# Side-chain replacements in a minibinder against a YadA-like membrane anchor

The target is the trimeric autotransporter adhesin YadA-like C-terminal membrane anchor domain-containing protein from *Dialister micraerophilus*.

Target sequence: MSKLVKGMNFGIAKLDNKINRVRSGAAALAALKPLEFDPEDKWDVAVGYGNYMGANSLALGAFYRPNENTMFSLGGSFGDGENIINVGLSMKVGKGIQRFISKAEMANRIVEQDAEIAQLKAKDAQREAEIKALREKDEQRELQMKEILKKLNMA

Starting binder sequence: SYLEEIAEEAVDFLIEPIKNGEGSTAASYNIRAASAEEAEELIRILRREMRRLMRVVREARESN

All structures and changes in binding described here are computed predictions, and none has been confirmed by measurement.

## Trial 1

Replacing A with F at binder position 33 gives a poorer predicted binder, so the starting sequence remains the working design. A33, in the loop after the binder's strand, forms a backbone hydrogen bond with target W43. The variant cannot be placed reliably on the target, so crowding by the ring is only a possible explanation.

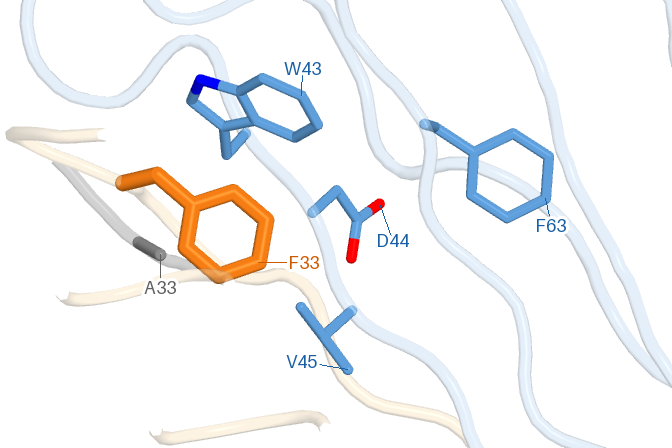
A to F at position 33, overlaid on the earlier design's pose, with the old side chain gray, the new one orange and target W43, D44, V45 and F63 blue. Dashes in these pictures mark polar contacts in a single prediction; the description keeps to bonds found in a majority of the models.

## Trial 2

R to K at position 58 leaves predicted binding about the same and is not kept. In the second helix, this arginine only grazes target G79, and lysine finds no lasting partner, so there seems little to lose here.

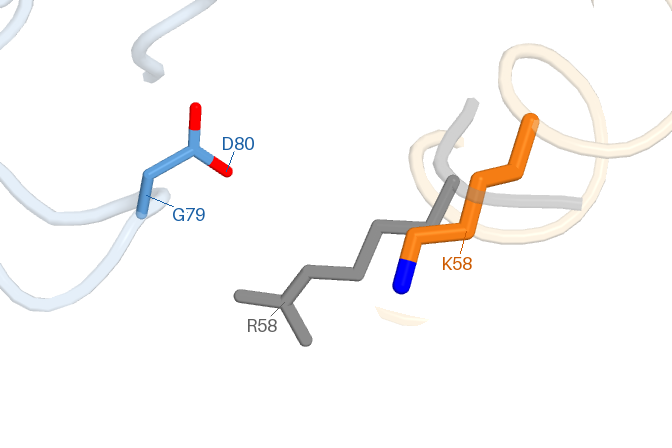
R to K at position 58, with target G79 and D80.

## Trial 3

V to I at position 57 is favored by the calculation and enters the working design. Both side chains rest against target N56 from the second helix. Isoleucine's extra carbon may fill the space more fully, although a few contacts elsewhere disappear.

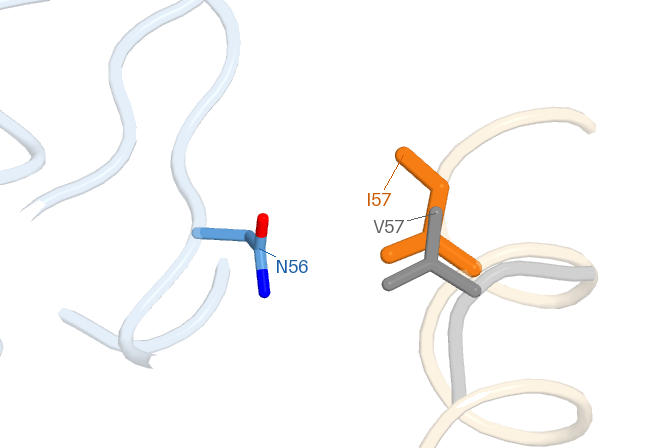
V to I at position 57, with target N56.

## Trial 4

L to I at position 53 is inferior by the score. Either residue lies against target L58, so the contacts do not explain the decline. Isoleucine branches closer to the backbone, which may fit this turn of the second helix less well.

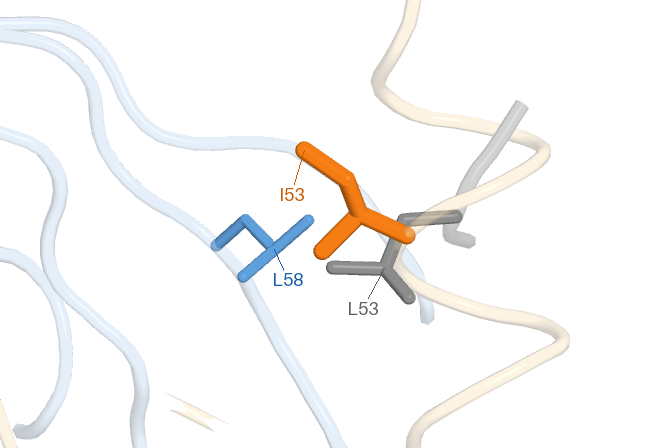
L to I at position 53, with target L58.

## Trial 5

Together, A to F at position 34 and M to R at position 50 make a far poorer predicted binder, with no dependable bound arrangement. The binder's loop residue A34 skims target E40 and D41, whereas its M50, in the second helix, nestles among target V47, L58 and F78. Burying a charge in that hydrophobic patch is a likely cost, though neither replacement is tested alone.

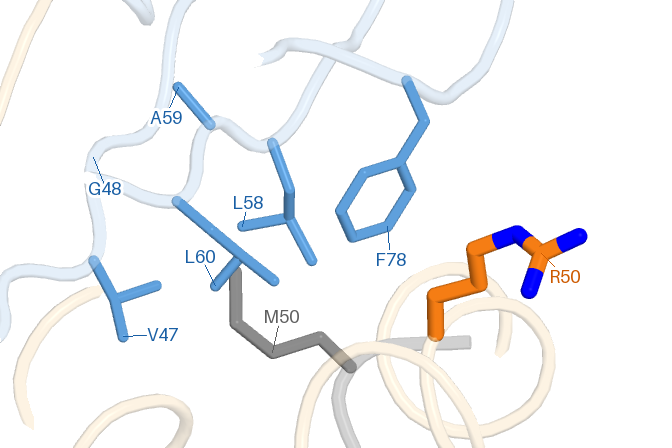
M to R at position 50, with target V47, L58, L60 and F78.

## Trial 6

The calculation disfavors A to Y at position 34 combined with R to Q at position 58. Tyrosine gains contact with target D41. In the working design, however, R58 now hydrogen-bonds to the backbone of target G79 and forms a salt bridge with target D80. Neutral glutamine keeps neither bond, which may outweigh anything the ring adds.

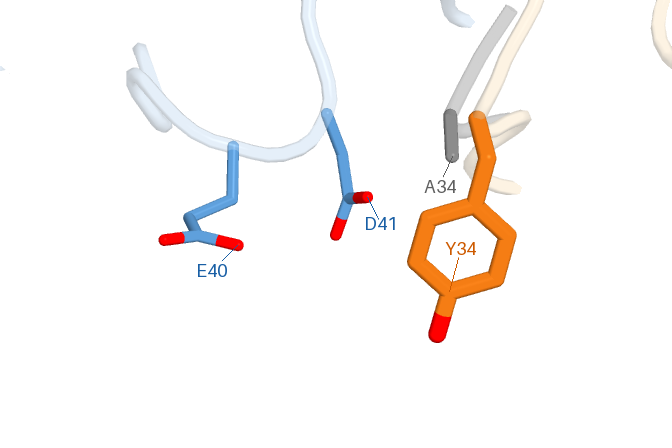
A to Y at position 34, with target E40 and D41.

## Trial 7

N to G at position 30 is about even by the score and is not adopted. From the strand, asparagine hydrogen-bonds to the target's K33 backbone and D44 and leans on its L35. Glycine makes only glancing contacts. Gains elsewhere, between binder G23 and target N51 and between binder R32 and target D38, may compensate.

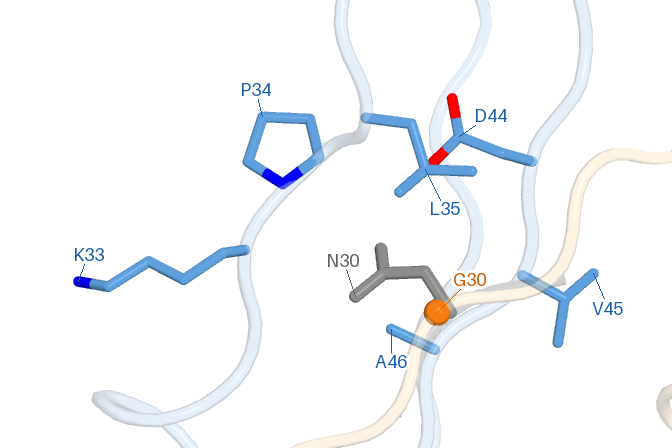
N to G at position 30, with target K33, L35, D44 and A46.

## Trial 8

R to S at position 61 is neither favored nor disfavored, and arginine stays. Near the end of the second helix, R61 only brushes target N56 in this model, which may be why a serine with no steady contact is tolerated.

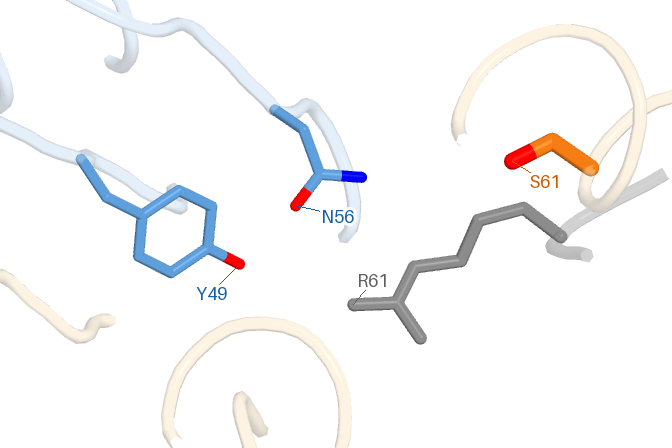
R to S at position 61, with target Y49 and N56.

## Trial 9

With R to M at position 32, the design is a poorer predicted binder. On the strand, methionine preserves contact with target L35 and D41 and adds D44, but loses the hydrogen bond to the target's E36 backbone. Such an acidic neighborhood probably suits a positive hydrogen-bond donor better.

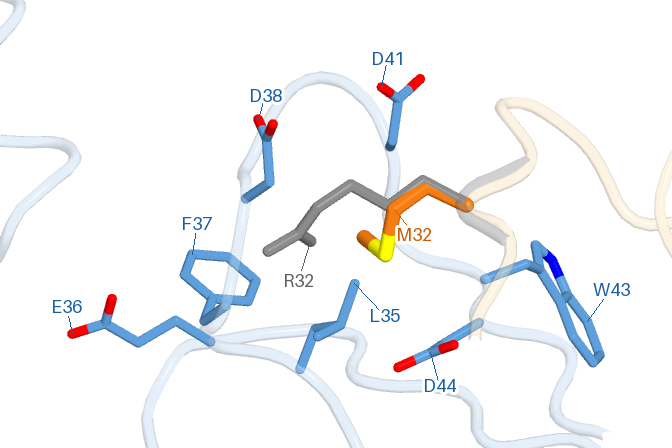
R to M at position 32, with target L35, E36, D38, D41 and D44.

## Trial 10

N to T at position 30 is superior by the score and is carried forward. Threonine retains the hydrogen bond to the target's K33 backbone and the contact with its L35, trades the bond to target D44 for close packing, and reaches target A46. Binder R32 also gains a salt bridge with D44. Threonine's preference for strands and its added packing may supply what both asparagine and glycine lack.

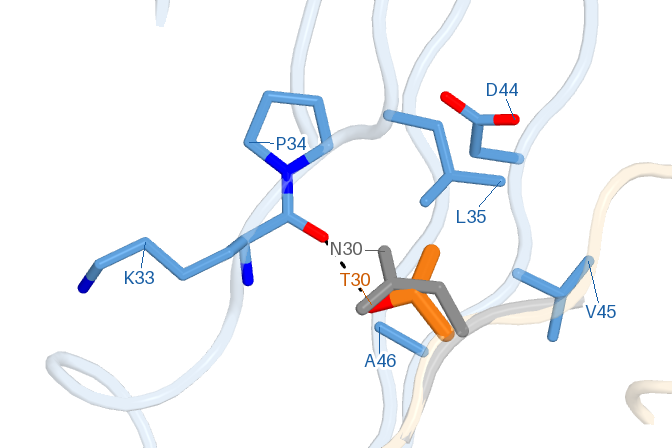
N to T at position 30, with target K33, L35, D44 and A46.

## Trial 11

L to H at position 14 with A to G at position 26 is strongly disfavored by the calculation. L14, in the binder's first helix, presses against target V47, while the strand's A26 lightly meets target A27, A31, Y49 and G50. No trustworthy complex emerges for the variant. A polar ring at a hydrophobic contact, a more flexible strand, or both could be responsible.

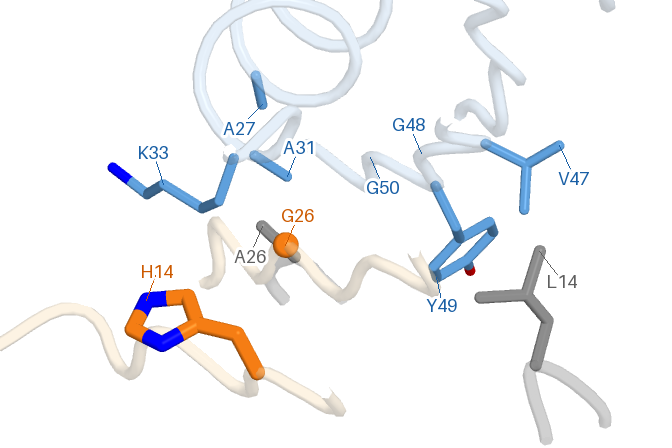
A to G at position 26 and L to H at position 14, with target A27, A31, V47 and Y49.

## Trial 12

R to Y at position 61 yields a poorer predicted binder. In the current working design, arginine hydrogen-bonds to target Y49 and N56, whereas tyrosine merely skirts target N51, G54 and N56. The backbone bond from binder G23 to target M53 also goes. Since serine was tolerated earlier, the cost may reflect these newer arginine bonds or an awkward ring.

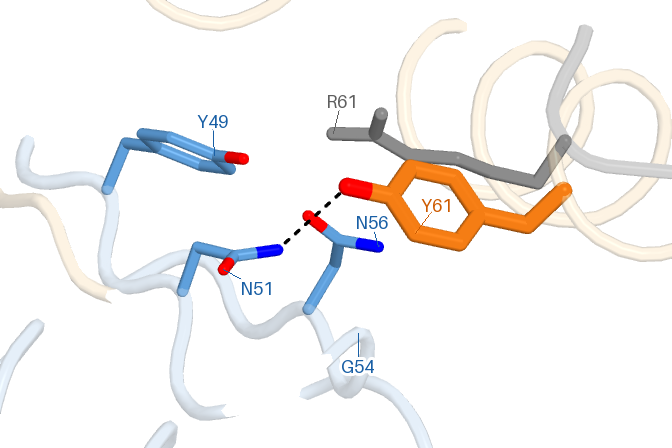
R to Y at position 61, with target Y49, N51, G54 and N56.

## Trial 13

Pairing T to H at position 25 with I to E at position 57 is inferior by the score. Histidine maintains the strand's backbone bond to target N51. Glutamate largely withdraws from target N56, and nearby binder L53 and M54 lose contact with target L58 and N56, respectively. Looser helix packing is a plausible cause, but histidine may contribute.

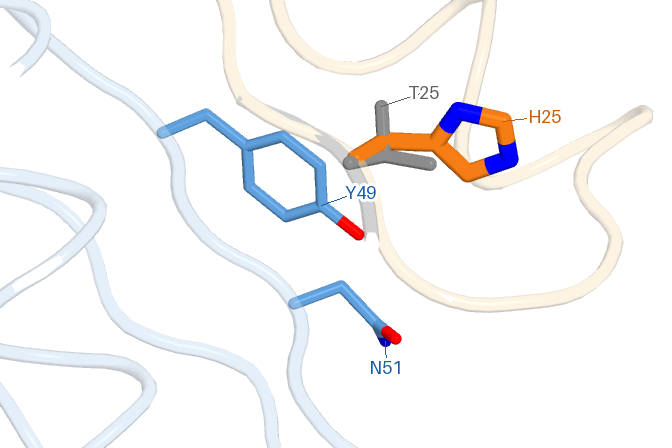
T to H at position 25, with target Y49 and N51.

## Trial 14

G to L at position 21 and M to T at position 54 give a comparable predicted binder, and neither is retained. The loop leucine reaches target Y49. In the second helix, threonine gives up most of methionine's contact with target N56, L58 and G79. Gain and loss may cancel amid several shifts elsewhere.

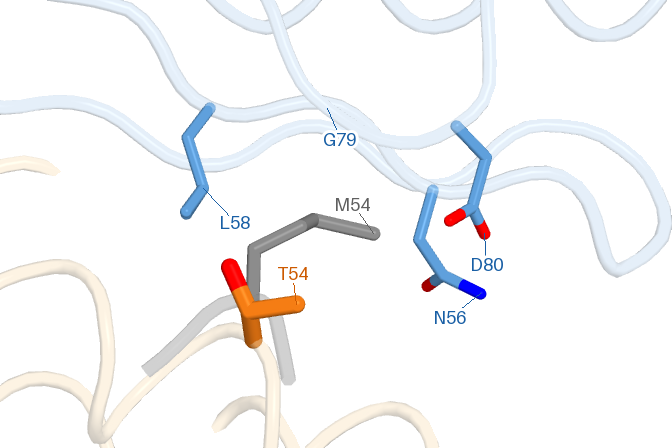
M to T at position 54, with target N56, L58, G79 and D80.

## Trial 15

Y to W at position 29 plus R to D at position 51 is far inferior by the score. Strand position 29 keeps its backbone bond to target V47, and helix position 51 stays at the fringe of target F78. These contacts do not explain so large a drop; the bulkier ring or reversed charge might disturb the binder's own fold.

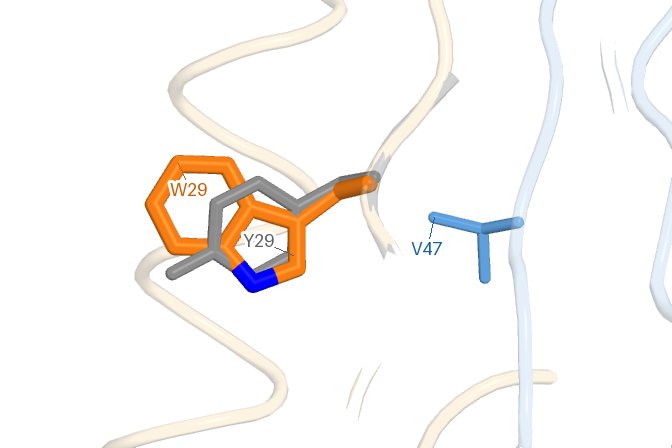
Y to W at position 29, with target V47.

## Trial 16

The calculation disfavors T to V at position 30 together with R to A at position 61. Valine keeps threonine's packing but has no hydroxyl, and the bond to the target's K33 backbone disappears. Alanine forfeits the bonds to target Y49 and N56. Either loss could matter, although both positions tolerated small residues in an earlier working design.

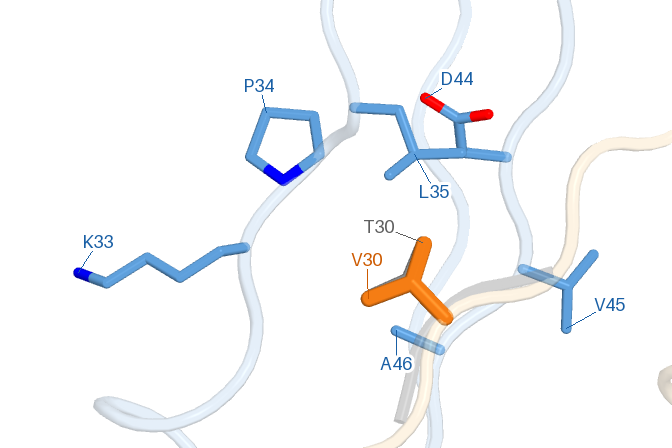
T to V at position 30, with target K33, L35, D44 and A46.

## Trial 17

S to H at position 24 makes little difference to the score, so serine remains. Both loop residues sit against target Y52, and the larger ring finds no additional partner.

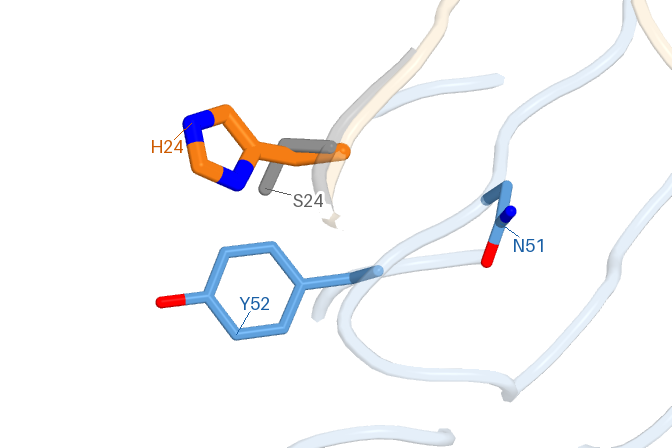
S to H at position 24, with target N51 and Y52.

## Trial 18

P to V at position 17 with G to A at position 21 produces a better predicted binder, and both are kept. Valine, in the first helix, settles against target Y49, which proline scarcely reached. The loop alanine has no stable target contact. Binder S24 takes over from G23 in bonding to the target's M53 backbone, and binder A26 meets target A27. Closer packing, a more regular helix or a stiffer loop could each contribute.

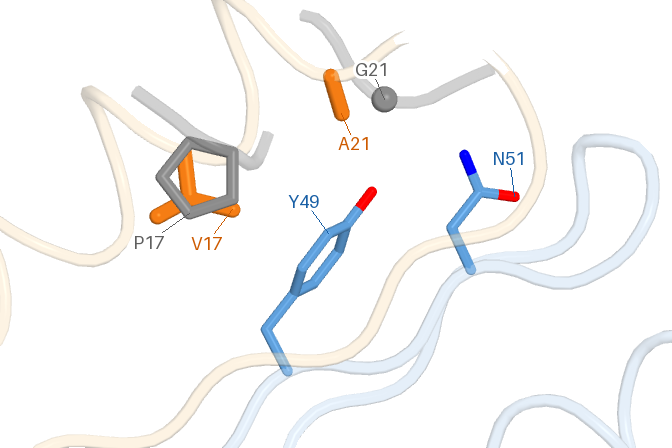
P to V at position 17 and G to A at position 21, with target Y49 and N51.

## What this target wants from a binder

The best design overall carries V17, A21, T30 and I57. It is a far better predicted binder than the start, with a confidently modelled interface.

Final binder sequence: SYLEEIAEEAVDFLIEVIKNAEGSTAASYTIRAASAEEAEELIRILRREMRRLMRVIREARESN

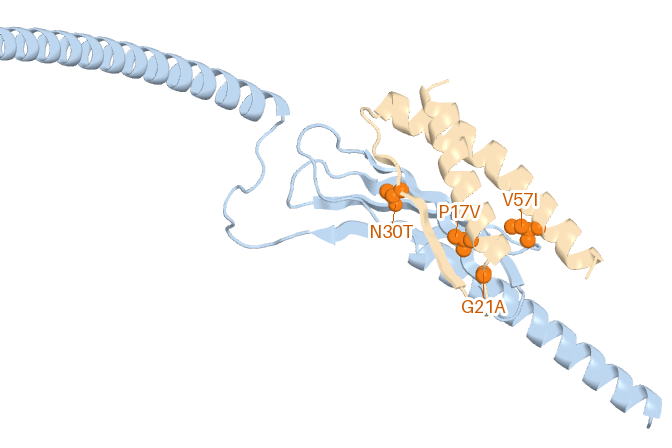
The final complex, with the target pale blue, the binder pale orange and side chains that differ from the start as orange spheres.

The predictions favor a binder whose backbone at positions 25, 27, 29, 31 and 33 pairs with the target strand running from W43 to N51. Along this stretch, they prefer threonine at 30, which combines packing with a hydrogen bond, and arginine at 32, facing the target's acidic D38, D41 and D44.

Hydrophobic helix residues carry much of the remaining modelled interface. Binder L14, V17 and I18 cover target V47 and Y49, while binder M50, L53, M54 and I57 gather around target L58. Arginines at 58 and 61 finish beside target D80, although their partners vary between models.

The calculation disfavors phenylalanine at 33, methionine at 32, isoleucine at 53 and tyrosine at 61. Paired replacements also argue, less conclusively, against polar or charged residues at 14, 50 and 57, and against combining tryptophan at 29 with aspartate at 51.